Reading the interface between a minibinder and YvcR

The surface this binder covers has three parts: a beta strand available for backbone pairing, a neighbouring glycine-rich loop, and a helical patch that mixes oily side chains with arginines. It belongs to YvcR, an ABC transporter ATP-binding protein from Bacillota. The 67-residue binder meets it mainly through its sixth strand and first helix.

Target sequence, possibly one domain of the protein: MTEILKVTGLSKVYSGKVTTRALTDIQLTIHKGEFVGVMGPSGSGKTTLLNMVSTIDTPSSGDVLINGHNPHLLKKKDLAAFRRRELGFVFQDFNLLDTLTVAENIVLPLTLDRQKLSDIEQKLAQVAERLGITDILNKRTYEISGGQRQRAAIARAIIPGPSLLLADEPTGALIRILHASLWKP

Starting binder: QSELTLSELEAFLFSNATFTPSDDGRVIFRDAETNLPIGDYTPSSVEIIFDENGRILFIIVRFRIRQ

Predicted starting complex, target first:
Amino acid sequence: MTEILKVTGLSKVYSGKVTTRALTDIQLTIHKGEFVGVMGPSGSGKTTLLNMVSTIDTPSSGDVLINGHNPHLLKKKDLAAFRRRELGFVFQDFNLLDTLTVAENIVLPLTLDRQKLSDIEQKLAQVAERLGITDILNKRTYEISGGQRQRAAIARAIIPGPSLLLADEPTGALIRILHASLWKP
Amino acid sequence: QSELTLSELEAFLFSNATFTPSDDGRVIFRDAETNLPIGDYTPSSVEIIFDENGRILFIIVRFRIRQ
């Protein structure tokens, strides 16, 4: 079985006036073809886990392997490229740019990665057809429904072909960790 | 069985579905806005992670995606 995410002995400690052990010795493995929900009470460390996996923050100890590689060992430039190429994020507020069309929002990660225009157009057509949003690509984000905005945000997250799709929920009750290759052509 | 189709997964993501565990080991998927059930499924596994004090830290539910 192919391991997409492997978290081994993961601990996170925040030091200050009071030391907080947000995570202690966490083990978690996610395989290709799995949909995983992480539930827990508010304040249980779900966001801390998401930050470690997404590389926004660094573990105090332990390892995070994505596709067998520890991204926390990368230098800043390589880490930014890793996040752009290998991780997809879907935020609750979608975080789409109102000054751009739906199409421009979706392809932004590919444009920042300097892919060829013909490749970008082909990938956009595929993901838009898959998610049923081909007819709104020329619209602005304020011209579409909330459900259409969510589809556009998902399209942006998966169009680079990431190894891992991460989705957070506003209540803090659920984190969804998905293998994003499920949508790869 | 405990498998989801890709179409079922897409429906859950597009509705921003939430998970509610039930006493019989199933998980009920609900629309986040209406709280109406979308479906229920038996996870392929359930794992409970405890903190240092023996309190539940995480409940991890897994489903396999078919296709």

All structures and binding effects here are computed, and none has been measured. Each mutant is made from and compared with the parent sequence, meaning the best binder so far.

1. Q: Binder loop residue Glu52 forms a salt bridge with target Arg21. Is E52D harmful or helpful to the complex? A: Neither; the prediction is roughly neutral, and the parent sequence stays. Asp52 keeps the bridge and also touches target Thr24, suggesting that either acid can reach the arginine.

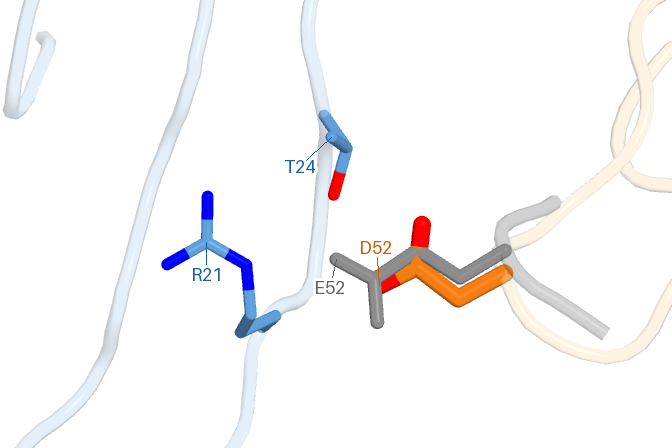
E52D beside target Arg21 and Thr24, with the old side chain gray, the new one orange and target residues blue. Each close-up shows one of several predicted models, with close polar atoms joined by dashes; the discussion ignores those that don't recur across predictions.

2. Q: Leu57, in the binder's sixth strand, rests against target Ser44 and makes a backbone hydrogen bond to it. Does L57Q cost us anything in binding? A: No, it gains predicted binding and joins the parent sequence. Gln57 keeps those contacts and adds hydrogen bonds to the backbone of target Ala22 and Ser44. Its amide probably satisfies polar groups that leucine cannot.

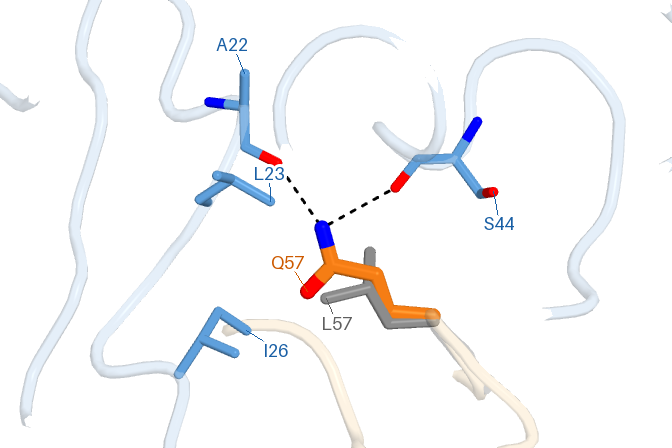
L57Q with target Ala22, Leu23, Ile26 and Ser44.

3. Q: Binder loop residue Asn16 grazes target Gln92, Gln150 and Glu169. In the sixth strand, Val61 contacts target Gly37 and Met39, while Arg62 touches target Val36 and hydrogen-bonds to the Thr29 backbone. What do N16R, V61A and R62T together do to binding? A: They greatly weaken predicted binding and are dropped. Arg16 meets target Gln150 and Pro170, Ala61 retains only its backbone bond, and Thr62 touches target Glu34 and Val36 without bonding to Thr29. A looser strand may be responsible, but this mutant cannot separate the substitutions.

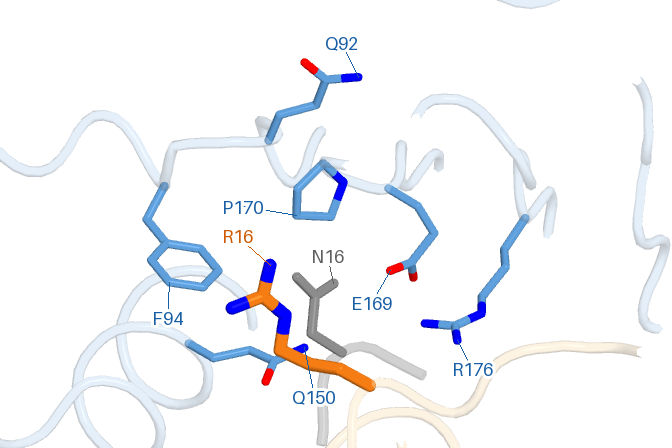
N16R with target Gln92, Phe94, Gln150, Glu169, Pro170 and Arg176.

4. Q: Binder Asn16 only skims target Gln92, Gln150 and Glu169. Gain, loss or no change from N16R alone? A: Essentially no predicted change, so Asn16 stays. Arg16 leans on target Glu169, while the binder's helix gains some contacts and loses others. The previous loss therefore seems to require V61A, R62T or both.

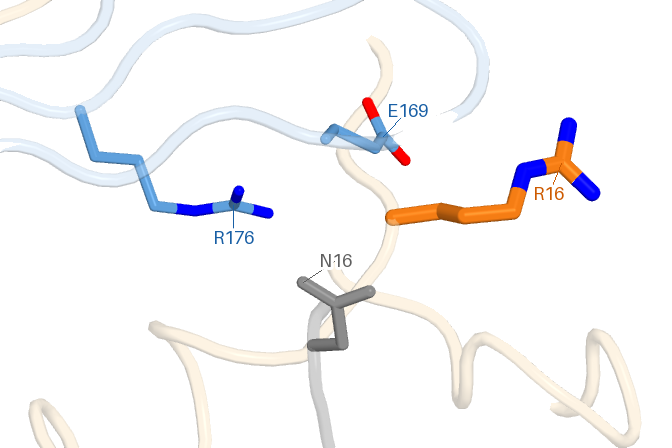
N16R near target Glu169 and Arg176, with the old binder overlaid on the new pose.

5. Q: Binder Val61 pairs its backbone with target Gly37 and nestles against Gly37 and Met39. Is V61S harmful or helpful to the complex? A: Harmful in the prediction, so Val61 stays. Serine preserves the backbone bond but loses the packing, as alanine does. Strand pairing here appears to benefit from a nonpolar side chain large enough to reach the methionine.

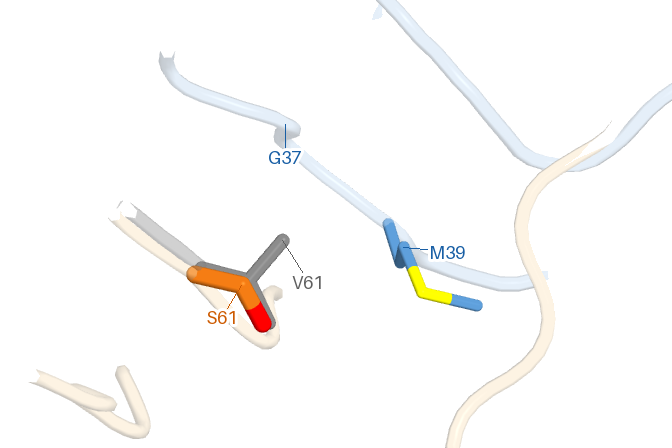
V61S opposite target Gly37 and Met39.

6. Q: Leu4, in the binder's first strand, sits against target Phe35. Does L4H cost us anything? A: Yes, a great deal of predicted binding, and it is discarded. His4 finds no steady contact, and binder Phe29 also loses target Phe35. The more polar histidine probably disrupts the hydrophobic cluster around that ring.

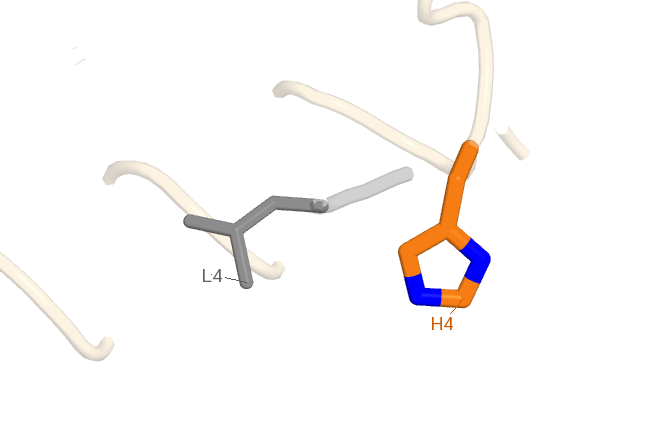
L4H with the old binder overlaid on the new pose and no target residue close enough to draw.

7. Q: Phe58, in the binder's sixth strand, lies among target Leu23, Ile26, Val38, Leu49 and Ser44 through Lys46. What does F58P do to binding? A: It sharply weakens modelled binding, so Phe58 stays. Pro58 misses target Ile26, Val38 and Leu49, and neighbouring contacts rearrange. Proline likely underfills this pocket, and its constrained backbone may also distort the strand.

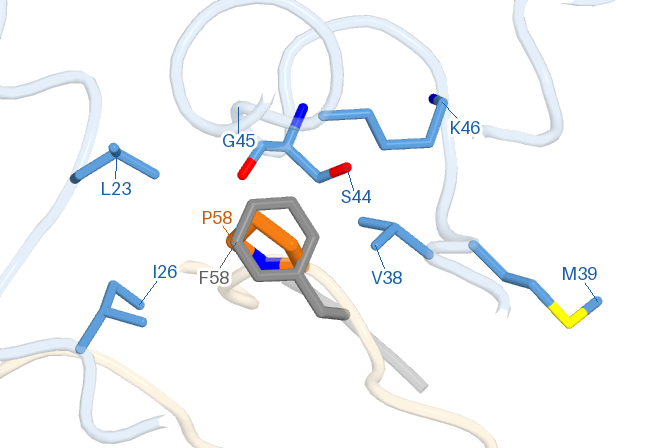
F58P among target Leu23, Ile26, Val38, Met39, Ser44, Gly45 and Lys46.

8. Q: Phe19, in the binder's second strand, touches target Phe35, Gly37, Met39 and Leu174. Gain, loss or no change from F19L? A: A predicted gain, and it enters the parent sequence. Leu19 keeps only target Leu174, but binder Leu13 now reaches target Leu178, and binder Pro21 reaches target Met39. The smaller side chain may let its neighbours settle closer, so a residue's own contacts can be a poor guide.

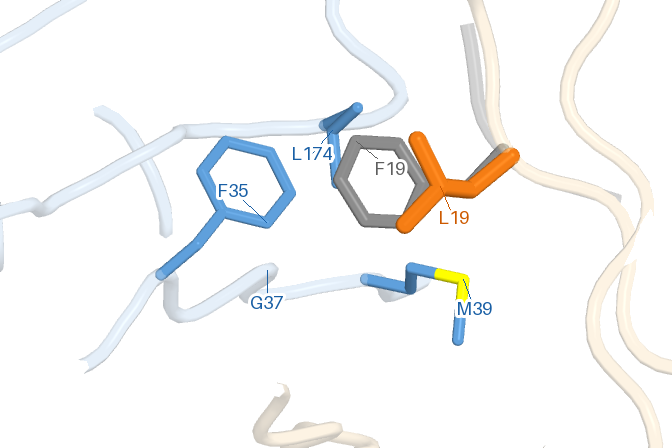
F19L with target Phe35, Gly37, Met39 and Leu174.

9. Q: Binder Asn16 now touches target Pro170 and hydrogen-bonds to Arg176. Is N16R harmful or helpful in this parent sequence? A: Harmful, by prediction, and it is left out. Arg16 contacts target Phe94, Gln150 and Pro170 but gives up the hydrogen bond. That could explain the difference from mutant 4, where asparagine has less to lose.

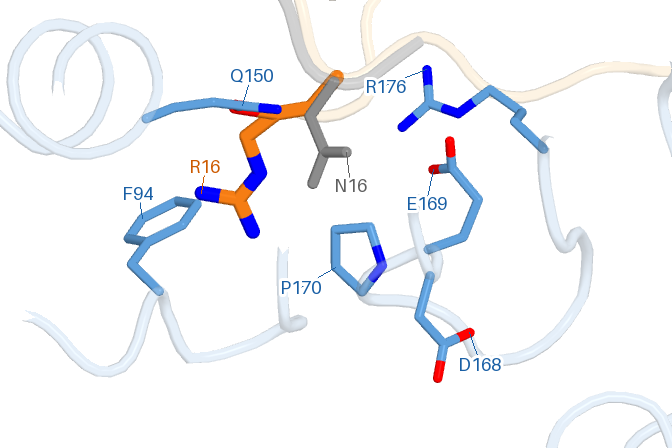
N16R with target Phe94, Gln150, Pro170 and Arg176.

10. Q: Leu13, in the binder's first helix, presses against target Leu178 and Trp183, and its backbone bonds to target Gln150. Does L13N cost us anything? A: Yes, predicted binding is lost, so Leu13 stays. Asn13 merely brushes target Gln92, Phe94 and Gln150, and binder Phe14 loses target Leu131 and Arg151. A small amide seems unable to seat the helix on this oily patch.

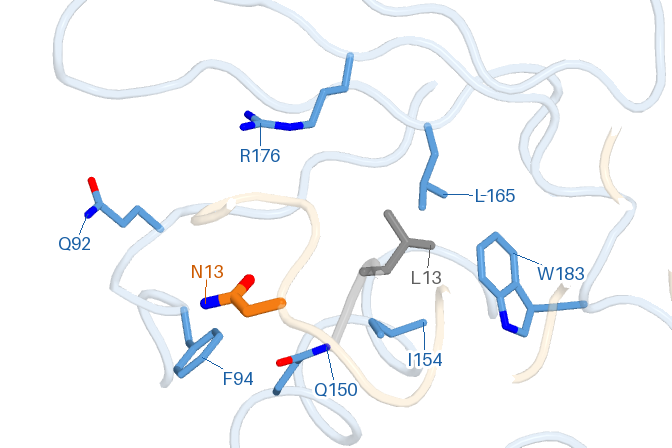
L13N with target Gln92, Phe94, Gln150 and Trp183.

11. Q: Binder helix residue Glu10 forms a salt bridge with target Arg130 and a hydrogen bond with Trp183. Binder Pro21 touches target Met39, and binder Gln57 bonds to target Ala22 and Ser44. What do E10I, P21F and Q57L do to binding? A: They greatly weaken computed binding, and none is kept. Ile10 touches target Ile154, Phe21 has no steady partner, and Leu57 only rests on target Ser44. The lost polar bonds plausibly matter, as mutant 2 suggests for position 57, but each substitution's share is unknown.

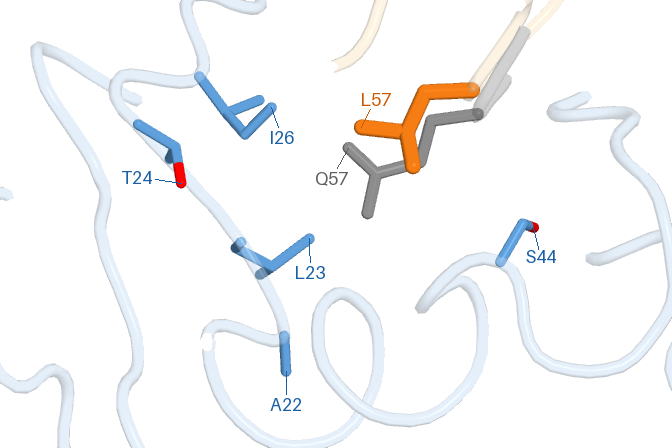
Q57L with target Ala22, Leu23, Thr24, Ile26 and Ser44.

12. Q: Binder Glu10 engages both target Arg130 and Trp183. Gain, loss or no change from E10D? A: A predicted loss, so Glu10 stays. Asp10 holds the salt bridge but loses the tryptophan, and binder Leu6 loses both target residues. In contrast to position 52, length appears to matter as well as charge.

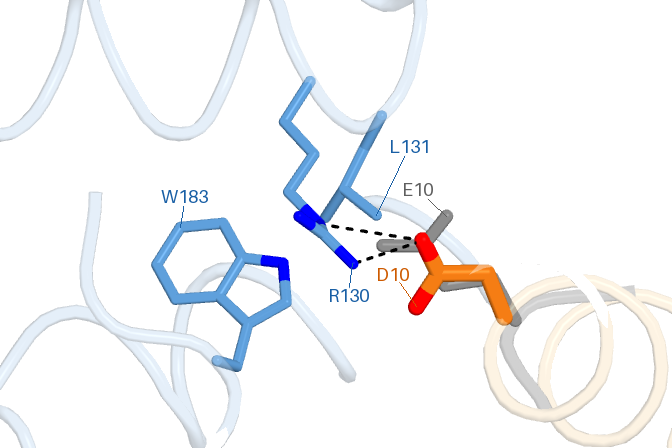
E10D beside target Arg130, Leu131 and Trp183.

13. Q: Thr18, in the binder's second strand, lightly touches target Glu169 and Leu174. Is T18D harmful or helpful to the complex? A: Harmful in the model, and it is dropped. Asp18 places a negative charge close to target Glu169, making repulsion the likely cause. Even a marginal position can carry a penalty.

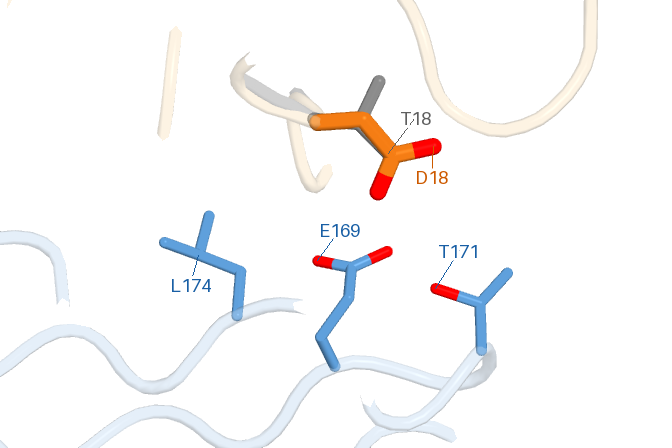
T18D near target Glu169, Thr171 and Leu174.

14. Q: Binder helix residue Leu6 contacts target Arg130, Leu182 and Trp183. Binder Asn16 meets target Pro170 and Arg176, and binder Val61 meets target Gly37 and Met39. Do L6E, N16R and V61A cost us anything? A: Yes, predicted binding falls, and the parent sequence stands. Glu6 trades its packing for a salt bridge with target Arg130, Arg16 touches target Phe94 and bonds to Gln150, and Ala61 keeps just its backbone bond. The new polar contacts may not repay the lost packing, though no single substitution can be blamed.

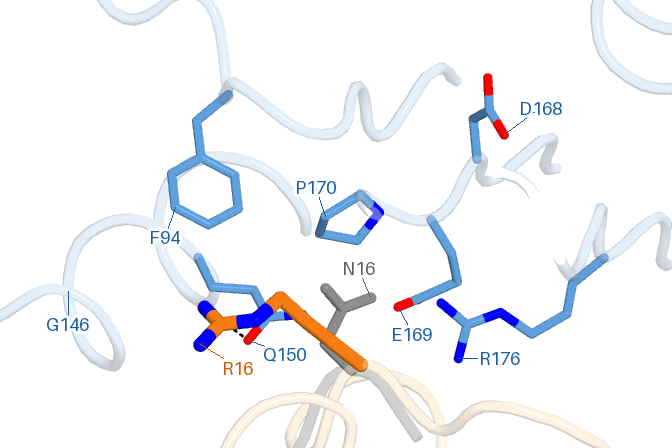
N16R with target Phe94, Gly146, Gln150, Pro170 and Arg176.

15. Q: Binder Glu10 links the helix to target Arg130 and Trp183. What does E10W do to binding? A: It weakens predicted binding and is set aside. Trp10 lies against target Leu131, Ile154 and Trp183 but makes neither polar bond, and binder Leu6 and Leu9 lose target Trp183. Of the residues tried here, only glutamate makes both bonds, which probably explains its advantage.

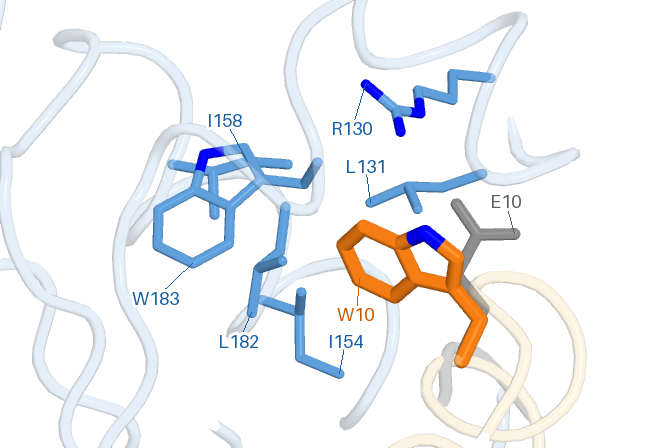
E10W with target Arg130, Leu131, Ile154 and Trp183.

16. Q: Binder helix residue Leu9 touches target Phe35, Leu178 and Trp183. Binder Asn16 meets target Pro170 and Arg176, while Ile59, in the sixth strand, pairs with and rests against target Met39. Gain, loss or no change from L9V, N16R and I59R? A: A predicted gain, and all three enter the parent sequence. Val9 loses only target Leu178. Arg16 touches target Gln150 and Pro170 and bonds through its backbone to Arg176, while Arg59 preserves the Met39 contacts. Binder Leu19 and Ile65 gain target Met39 and Glu34, respectively. The contacts do not clearly explain the gain, and since N16R alone is unfavorable in this parent sequence, credit goes to the combination.

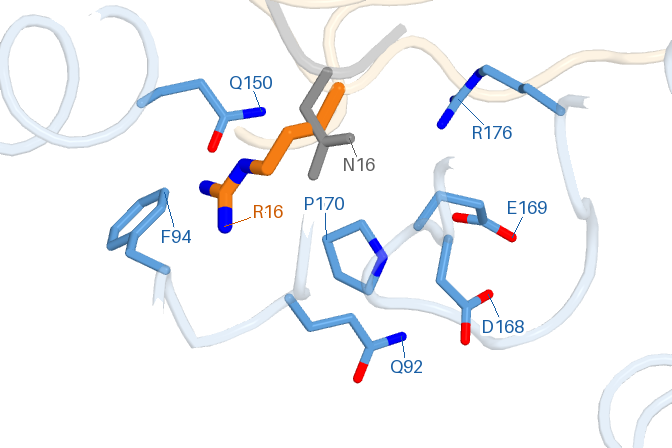
N16R with target Gln92, Phe94, Gln150, Pro170 and Arg176.

17. Q: Binder Ile60, in the sixth strand, contacts target Leu28 and Val38. Binder Arg62 bonds to the backbone of target Thr29 and forms a salt bridge with Glu34, and the binder's terminal Gln67 grazes target Leu182. Are I60V, R62E and Q67E harmful or helpful? A: Very harmful in the prediction, and all are dropped. Val60 loses target Val38, Glu67 has no steady contact, and Glu62 sits against target Glu34 and Val36. Turning a salt bridge into a pair of like charges is a likely contributor, although R62E is not tested alone.

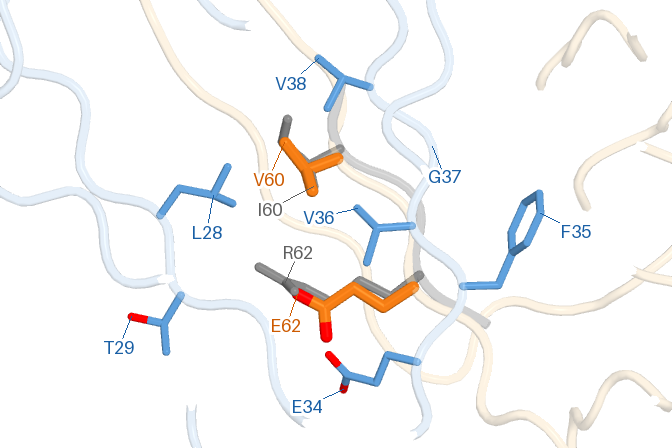
R62E and I60V with target Leu28, Thr29, Glu34, Val36 and Val38.

The best design overall is mutant 16, which carries L9V, N16R, F19L, L57Q and I59R. It is predicted to bind far better than the start, with a confidently modelled interface.

Final binder: QSELTLSEVEAFLFSRATLTPSDDGRVIFRDAETNLPIGDYTPSSVEIIFDENGRIQFRIVRFRIRQ

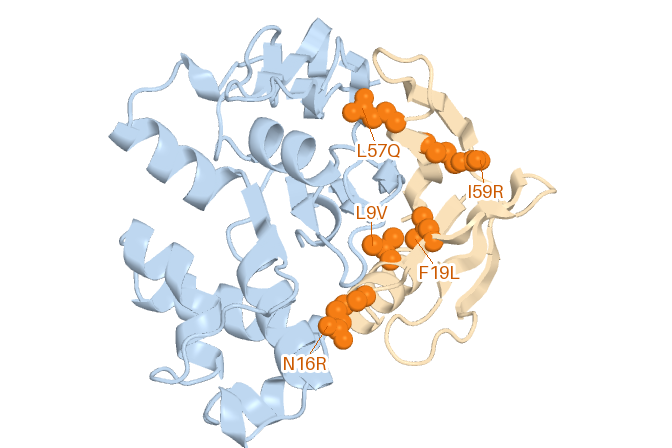
The whole final complex, with the target pale blue, the binder pale orange and side chains that differ from the start shown as orange spheres.

So what does YvcR want? The predictions favor a binder strand whose positions 59, 61, 63 and 65 pair with the backbone of target Met39, Gly37, Phe35 and Gly33. Along that strand they favor a hydrogen-bonding glutamine at 57, a pocket-filling phenylalanine at 58 and a nonpolar valine at 61. Binder Ile60 and Arg62, the latter facing target Glu34, also look useful, though that evidence comes only from combined substitutions.

Elsewhere on the binder, the predictions favor leucine at 4 against target Phe35, leucine at 13 against target Trp183, and leucine over phenylalanine at 19. Position 10 does best with glutamate, long enough to reach both target Arg130 and Trp183. Arginine at 16 depends on the surrounding sequence. The choices to avoid, by these predictions, are polar replacements at 4, 13 and 61, proline at 58, and acids facing target Glu169 or, probably, Glu34.